Reshaping a nanobody against a bacterial LprI-like protein

An arginine on one helix of the target met three consecutive residues of the starting nanobody, forming a salt bridge with the first and hydrogen bonds with the next two. The target was a bacterial lysozyme inhibitor LprI-like N-terminal domain-containing protein, and the site was largely helical. All structures and binding effects described here were predicted by computation, not measured in a laboratory.

Target sequence: MSSFRHVVIAGLMAAIVQPVLAADEGLSQTFATCMDQAGGVTPSMVECMNAETERQDVRLNKTYKDIMAGLSPERKKQLQEAQRLWLKYRKANCDFYYDPDGGTIARVSANDCFMSATAARAKELEAFKQQE

Starting nanobody sequence: QVQLVESGGGLVQPGGSLRLSCAASGFIMNYYHHYWVRQAPGKGPEWLSHMSNTGSIIKYTDSVKGRFTISRDNAKNTLYLQMNSLKPDDTAVYYCVAKELSDVEDLYWGQGTQVTVSS

Structure prediction before any mutation:
Amino acid sequence: MSSFRHVVIAGLMAAIVQPVLAADEGLSQTFATCMDQAGGVTPSMVECMNAETERQDVRLNKTYKDIMAGLSPERKKQLQEAQRLWLKYRKANCDFYYDPDGGTIARVSANDCFMSATAARAKELEAFKQQE
Amino acid sequence: QVQLVESGGGLVQPGGSLRLSCAASGFIMNYYHHYWVRQAPGKGPEWLSHMSNTGSIIKYTDSVKGRFTISRDNAKNTLYLQMNSLKPDDTAVYYCVAKELSDVEDLYWGQGTQVTVSS
């Protein structure tokens, strides 16, 4: 007969370990609701992801424009180069997820890659803007 | 490698219709904005229509609004331009154009397809 520990979860576990949500890149509540309604149906999930990517792209482009307006010419060139390399990375990385032999899961993974990368970059640029 | 190949151009009489196709390869259409652009001899490019990456936003320039319709088929990775009520002034080379989301520099252009509207 198993006995249950009652109790006293004292200690380290509670203090350290609530994982910070690793993917708090600012995906919208609209996306979360859309995914709940999709119910694991691949075409519906992909539609949710593509719509959220559109929203995150707007977020990214606005922040990028705001930063650029405030930079010196030399700093503009640096950010432009970083952004150009990031675009190439996003495409190459997410194209890798789009395995032609991977079926419907590969489509979900590739779209999630593109959405998450876009949101994460938008968040990164927002943090950089906050330094001003 | 992103490629765009237009087809469906040709000679048509005024008042006629054509449907242009743009076969895309090397990318997923939902990651790009899509456009149709035309260039008549001796003129600059005219941006006719824009479709957002999801297709949820569609815009037309005034000269073609009501006559031209942009659409796509994601299963065939193909963009379309349905052109109705064609006029001699619609004579041009027609290009499809794609722009990756968040890209501030690069556009991908097809080779173009000739449309000639004459009696």

Residues are numbered sequentially along each chain, without an antibody numbering scheme. The arginine was the target's Arg90, and its partners were Glu100, Leu101 and Ser102 in CDR3, the nanobody's third binding loop. Each step altered the baseline, the best design up to that point, and was compared with it.

The first step, Leu101→Phe in CDR3, was computed to be strongly unfavorable. The leucine had packed against the target's Asp57 and Phe114 while its backbone hydrogen-bonded to Arg90. With phenylalanine, no reliable binding arrangement emerged, so new contacts could not be assigned. A rigid ring may have fitted poorly where a branched side chain had lain.

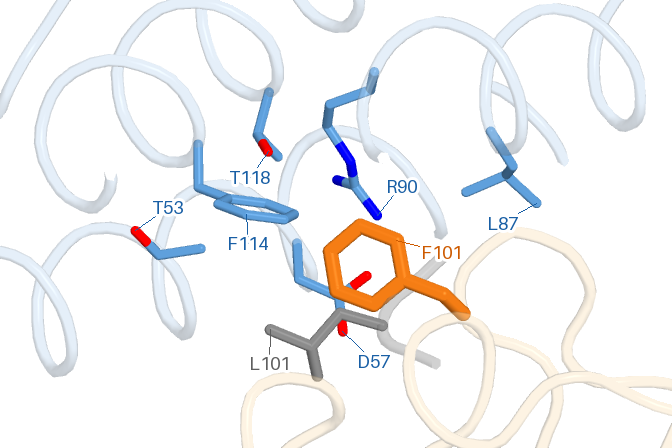
Leu101→Phe near the target's Asp57, Arg90 and Phe114, with the old side chain gray, the new one orange and target residues blue. Dashes in these pictures mark polar contacts in a single prediction; some don't hold up in repeat predictions, and the text doesn't count them.

Ser52→His/Asp103→Leu, in CDR2 and CDR3, was expected to hurt binding badly. The serine had hydrogen-bonded to the target's Glu54, and the aspartate had rested against its Leu87. Although a leucine might seem a natural neighbor for Leu87, the variant could not be placed with confidence, and either substitution could have been responsible.

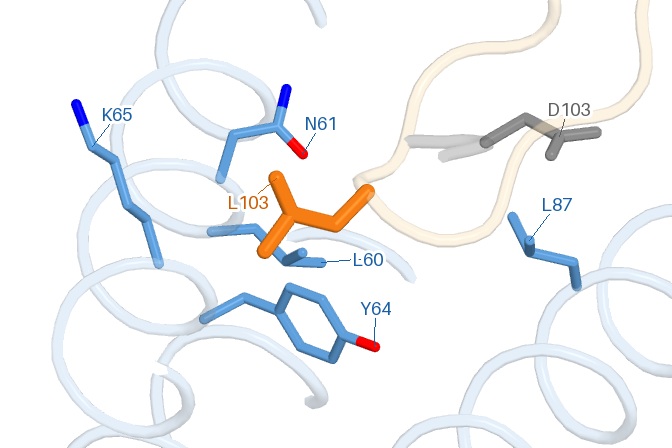
Asp103→Leu near the target's Tyr64 and Leu87, with the variant laid onto the earlier design's pose.

Next came Leu101→Gln, computed to be highly unfavorable. Glutamine is fairly close to leucine in size but ends in a polar amide, which probably made a poor replacement for hydrocarbon beside the target's Phe114. The model of the complex was too uncertain to show what it touched.

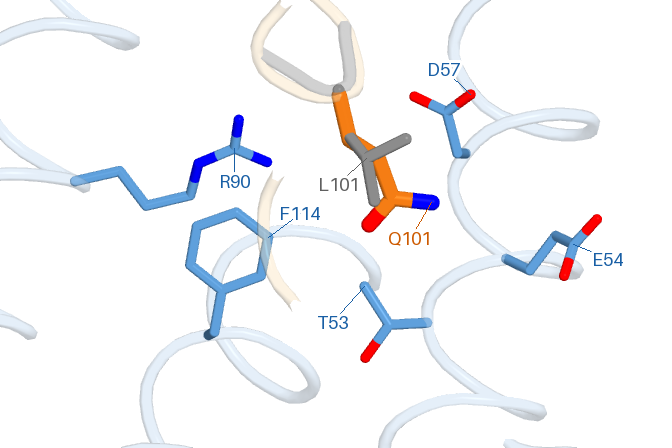
Leu101→Gln beside the target's Asp57, Arg90 and Phe114.

The pair Ile28→Leu/Leu101→Trp was expected to hurt severely, and it gave no dependable complex. In CDR1, Ile28 had packed against Tyr98 on a target loop. Tryptophan's bulk at position 101 was the likelier problem, given the result with phenylalanine, but the two substitutions were not separated.

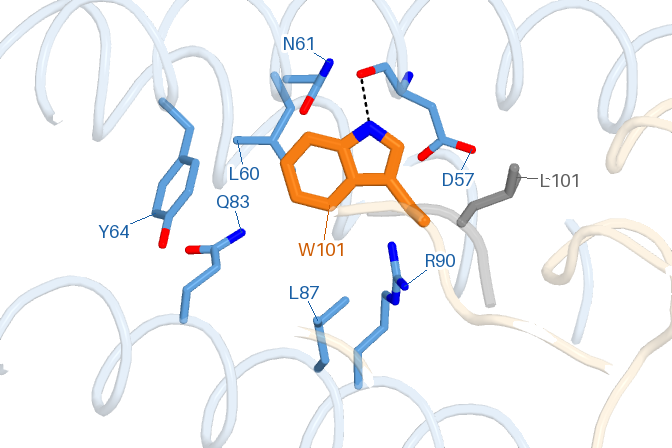
Leu101→Trp among the target's Asp57, Leu60, Leu87 and Arg90.

Tyr32→Lys, in CDR1, was computed to be very unfavorable. The tyrosine had only grazed the target's Lys91, yet without it the nanobody's placement became uncertain. So slight a contact did not explain the result, although repulsion between the two lysines was one possibility.

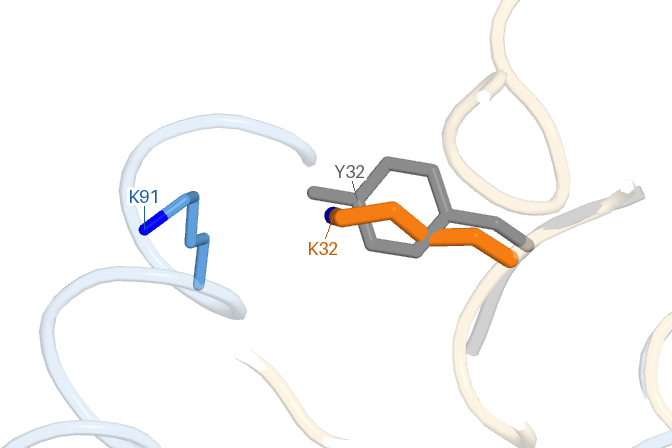
Tyr32→Lys next to the target's Lys91.

The CDR3 substitution Ser102→Met was expected to hurt greatly. This serine had hydrogen-bonded to the target's Asp57 and Arg90, added a backbone hydrogen bond to Asp57, and packed against Leu60 and Trp86. Methionine is longer and has no hydroxyl, so it plausibly both crowded the spot and broke the polar network. No credible bound structure was obtained.

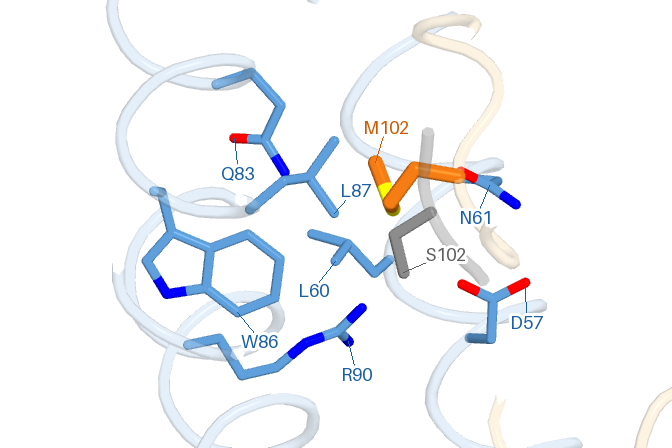
Ser102→Met among the target's Asp57, Leu60, Trp86 and Arg90.

Leu101→Ala was also computed to be strongly unfavorable, and left the binding geometry unresolved. A methyl group could hardly have caused crowding, but it would have covered little of the target's Asp57 and Phe114. The position therefore seemed to need filling with a nonpolar group of the proper size and shape.

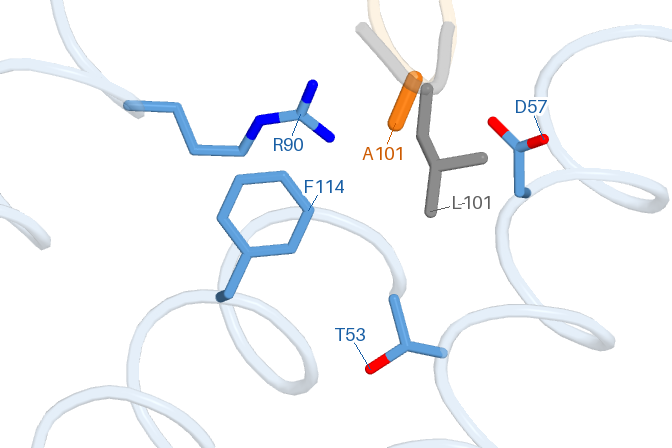
Leu101→Ala near the target's Asp57, Arg90 and Phe114.

In CDR2, Thr54→Ser was expected to help. The threonine had packed against the target's Asn50 and Glu54 and hydrogen-bonded to the latter. Serine gave up the packing on Glu54 but kept the other contacts. Meanwhile the nanobody's Asn30 gained a hydrogen bond to the target's Asn50, and its Asn53 gained one to that residue's backbone. Removing a methyl group while retaining the hydroxyl may have let the loops settle closer to the helix. This design became the baseline.

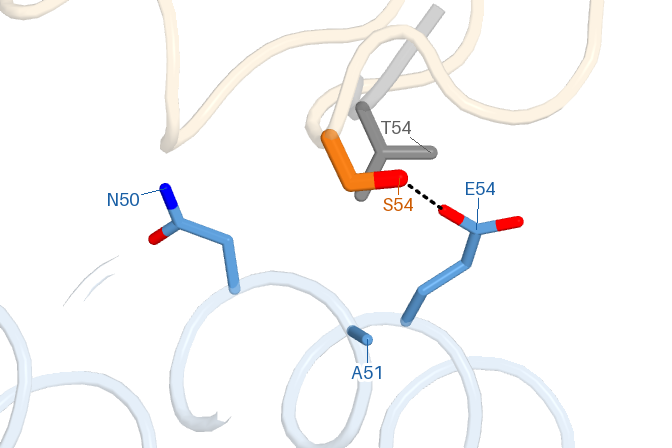
Thr54→Ser beside the target's Asn50, Ala51 and Glu54.

Tyr32→His/Val104→Leu, in CDR1 and CDR3, was computed to be favorable. Histidine made no lasting contact where tyrosine had brushed the target's Lys91. The valine had packed against the target's Tyr64 alone, whereas the longer leucine also reached Lys65, whose side chain offers a stretch of hydrocarbon. Elsewhere, the nanobody's Tyr31 gained packing and a hydrogen bond with the target's Asn111, the bond going to its backbone, and Ser54 added a backbone hydrogen bond to the target's Glu54. The credit could not be divided, and both substitutions were carried forward.

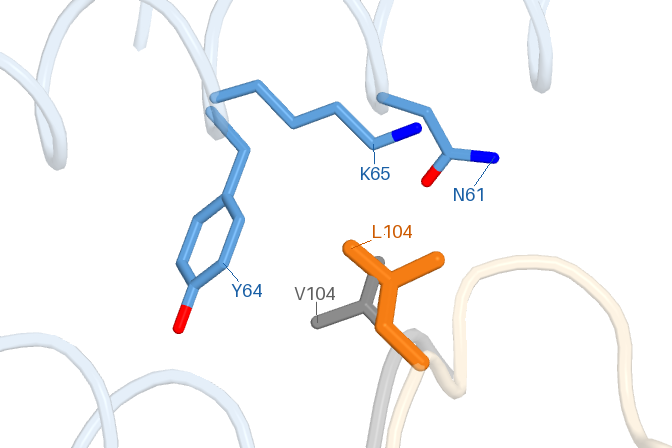
Val104→Leu near the target's Asn61, Tyr64 and Lys65.

Ser102→Glu was expected to hurt by a wide margin, and its position on the target could not be established. Glutamate might in principle have paired with the target's Arg90, but it also brought a longer, negative side chain toward Asp57. The small, neutral hydroxyl of serine had served both charged partners.

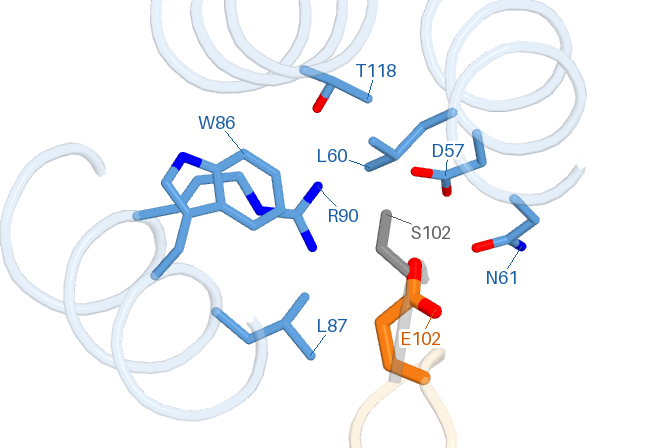
Ser102→Glu among the target's Asp57, Leu60, Trp86 and Arg90.

The neighboring substitutions Ser102→Thr/Asp103→Val were computed to be markedly unfavorable, with no trustworthy model of the complex. Threonine kept a hydroxyl but added a methyl group where serine had lain against the target's Leu60 and Trp86. Valine removed the charge of the residue touching its Leu87. Either change, or both, could have disturbed the loop.

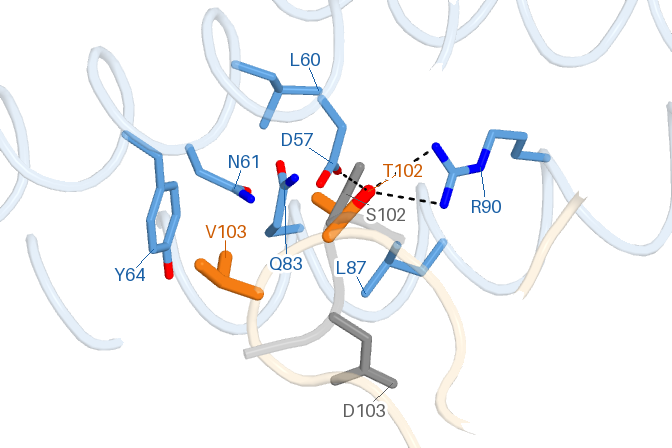
Ser102→Thr/Asp103→Val near the target's Asp57, Leu60, Leu87 and Arg90.

Ser102→Arg was expected to hurt a great deal, again leaving the contacts undetermined. A positive charge could have complemented the target's Asp57 but would have faced its Arg90. Because nonpolar, acidic and basic replacements had all fared poorly, their greater size was a plausible common cause.

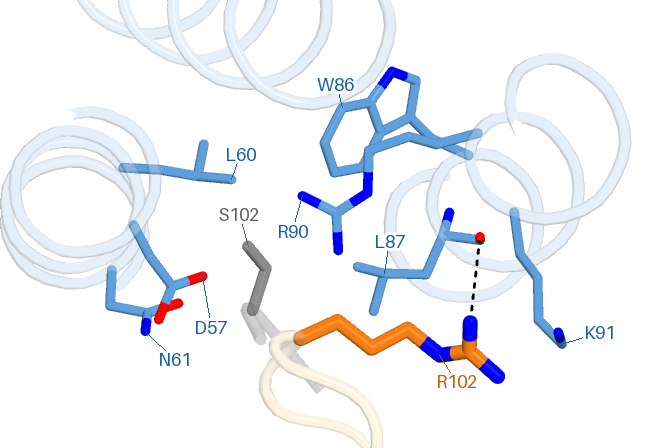
Ser102→Arg among the target's Asp57, Trp86, Arg90 and Lys91.

In CDR2, Ser56→Arg/Ile57→Val was computed to be roughly neutral. The serine's hydrogen bond to the target's Glu54 disappeared, and arginine packed against Ala51 without forming a salt bridge. Valine, like isoleucine, only skimmed Glu54. The nanobody's Tyr31 also lost its contacts with the target's Asn111. Gains and losses may have balanced, and the baseline was retained.

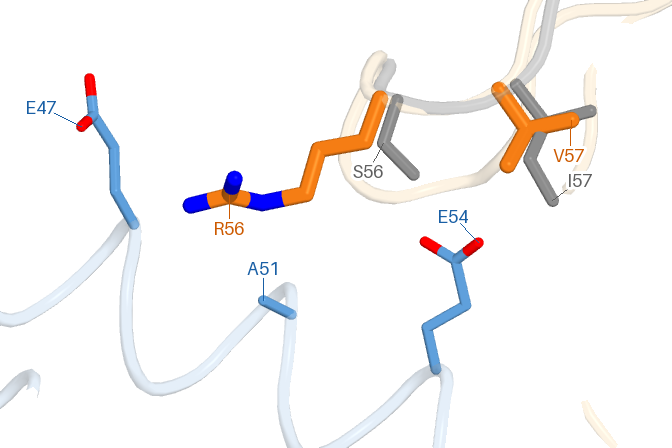
Ser56→Arg/Ile57→Val near the target's Glu47, Ala51 and Glu54.

Ser52→Asn/Leu101→Arg was computed to be deeply unfavorable, and no convincing binding mode was found. It replaced a hydroxyl bonded to the target's Glu54 and put a positive charge where leucine had lain near Phe114 and Arg90. The earlier results made the loss of leucine a sufficient explanation, though the asparagine's effect remained unknown.

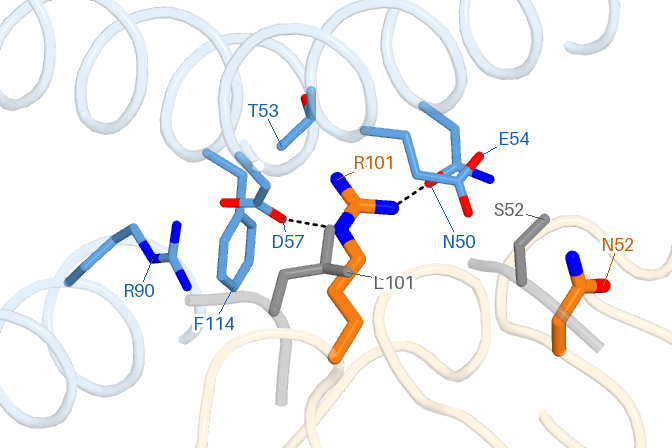
Ser52→Asn/Leu101→Arg near the target's Glu54, Asp57, Arg90 and Phe114.

Tyr31→Trp, in CDR1, was expected to help. The tyrosine had hydrogen-bonded to the backbone of the target's Ala110 and Asn111 and packed against Asn111 and Phe114. Tryptophan gave up the backbone bonds but packed against Cys94, Ala110 and Phe114 and made a hydrogen bond to Asn111. Its broader ring system probably covered this nonpolar patch more fully while still supplying a hydrogen-bond donor. The substitution was kept.

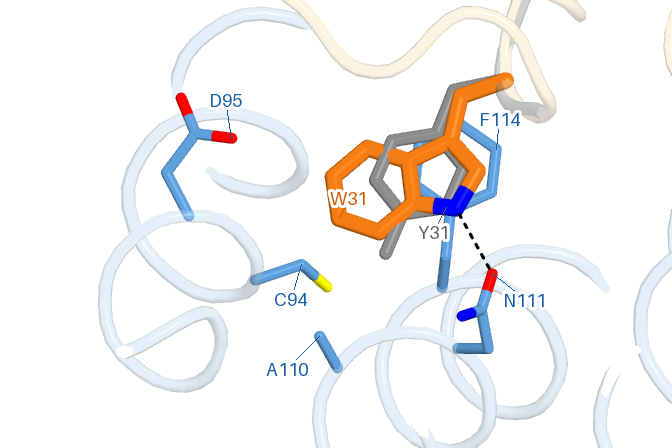
Tyr31→Trp beside the target's Cys94, Ala110, Asn111 and Phe114.

The best design overall thus carried Tyr31→Trp/Tyr32→His/Thr54→Ser/Val104→Leu. Together these substitutions were computed to be highly favorable relative to the start, and the interface was predicted with confidence.

Final nanobody sequence: QVQLVESGGGLVQPGGSLRLSCAASGFIMNWHHHYWVRQAPGKGPEWLSHMSNSGSIIKYTDSVKGRFTISRDNAKNTLYLQMNSLKPDDTAVYYCVAKELSDLEDLYWGQGTQVTVSS

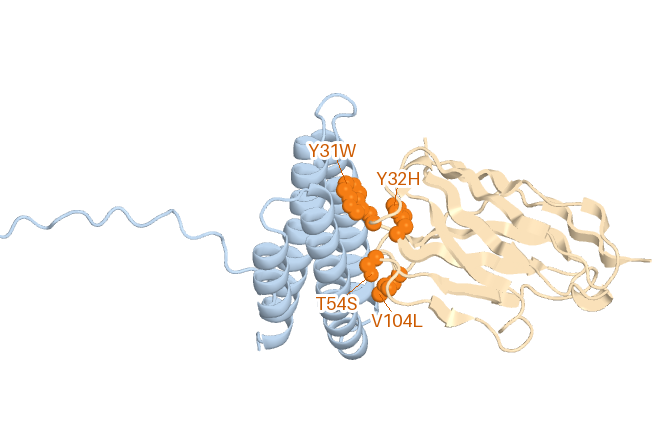
The whole final complex, with the target pale blue, the nanobody pale orange and side chains that differ from the start as orange spheres.

For this target, the predictions favored a closely fitted CDR3: Glu100 paired with the target's Arg90, Leu101 against its Asp57 and Phe114, and a small Ser102 bridging Asp57 and Arg90. They also favored a broad aromatic side chain at nanobody position 31 and serine at 54, which joined Ser52 and Ser56 in offering hydroxyls to the target's Glu54. Leucine at 104, against the target's Tyr64 and Lys65, was favored only as tested, alongside His32.

The predictions argued against aromatic, polar or very small replacements for the nanobody's Leu101, long side chains at 102, and lysine at 32. Replacing Ser52 or Asp103 also looked risky, although neither was changed alone. On the whole, they favored preserving the center of CDR3 and refining the fit around it.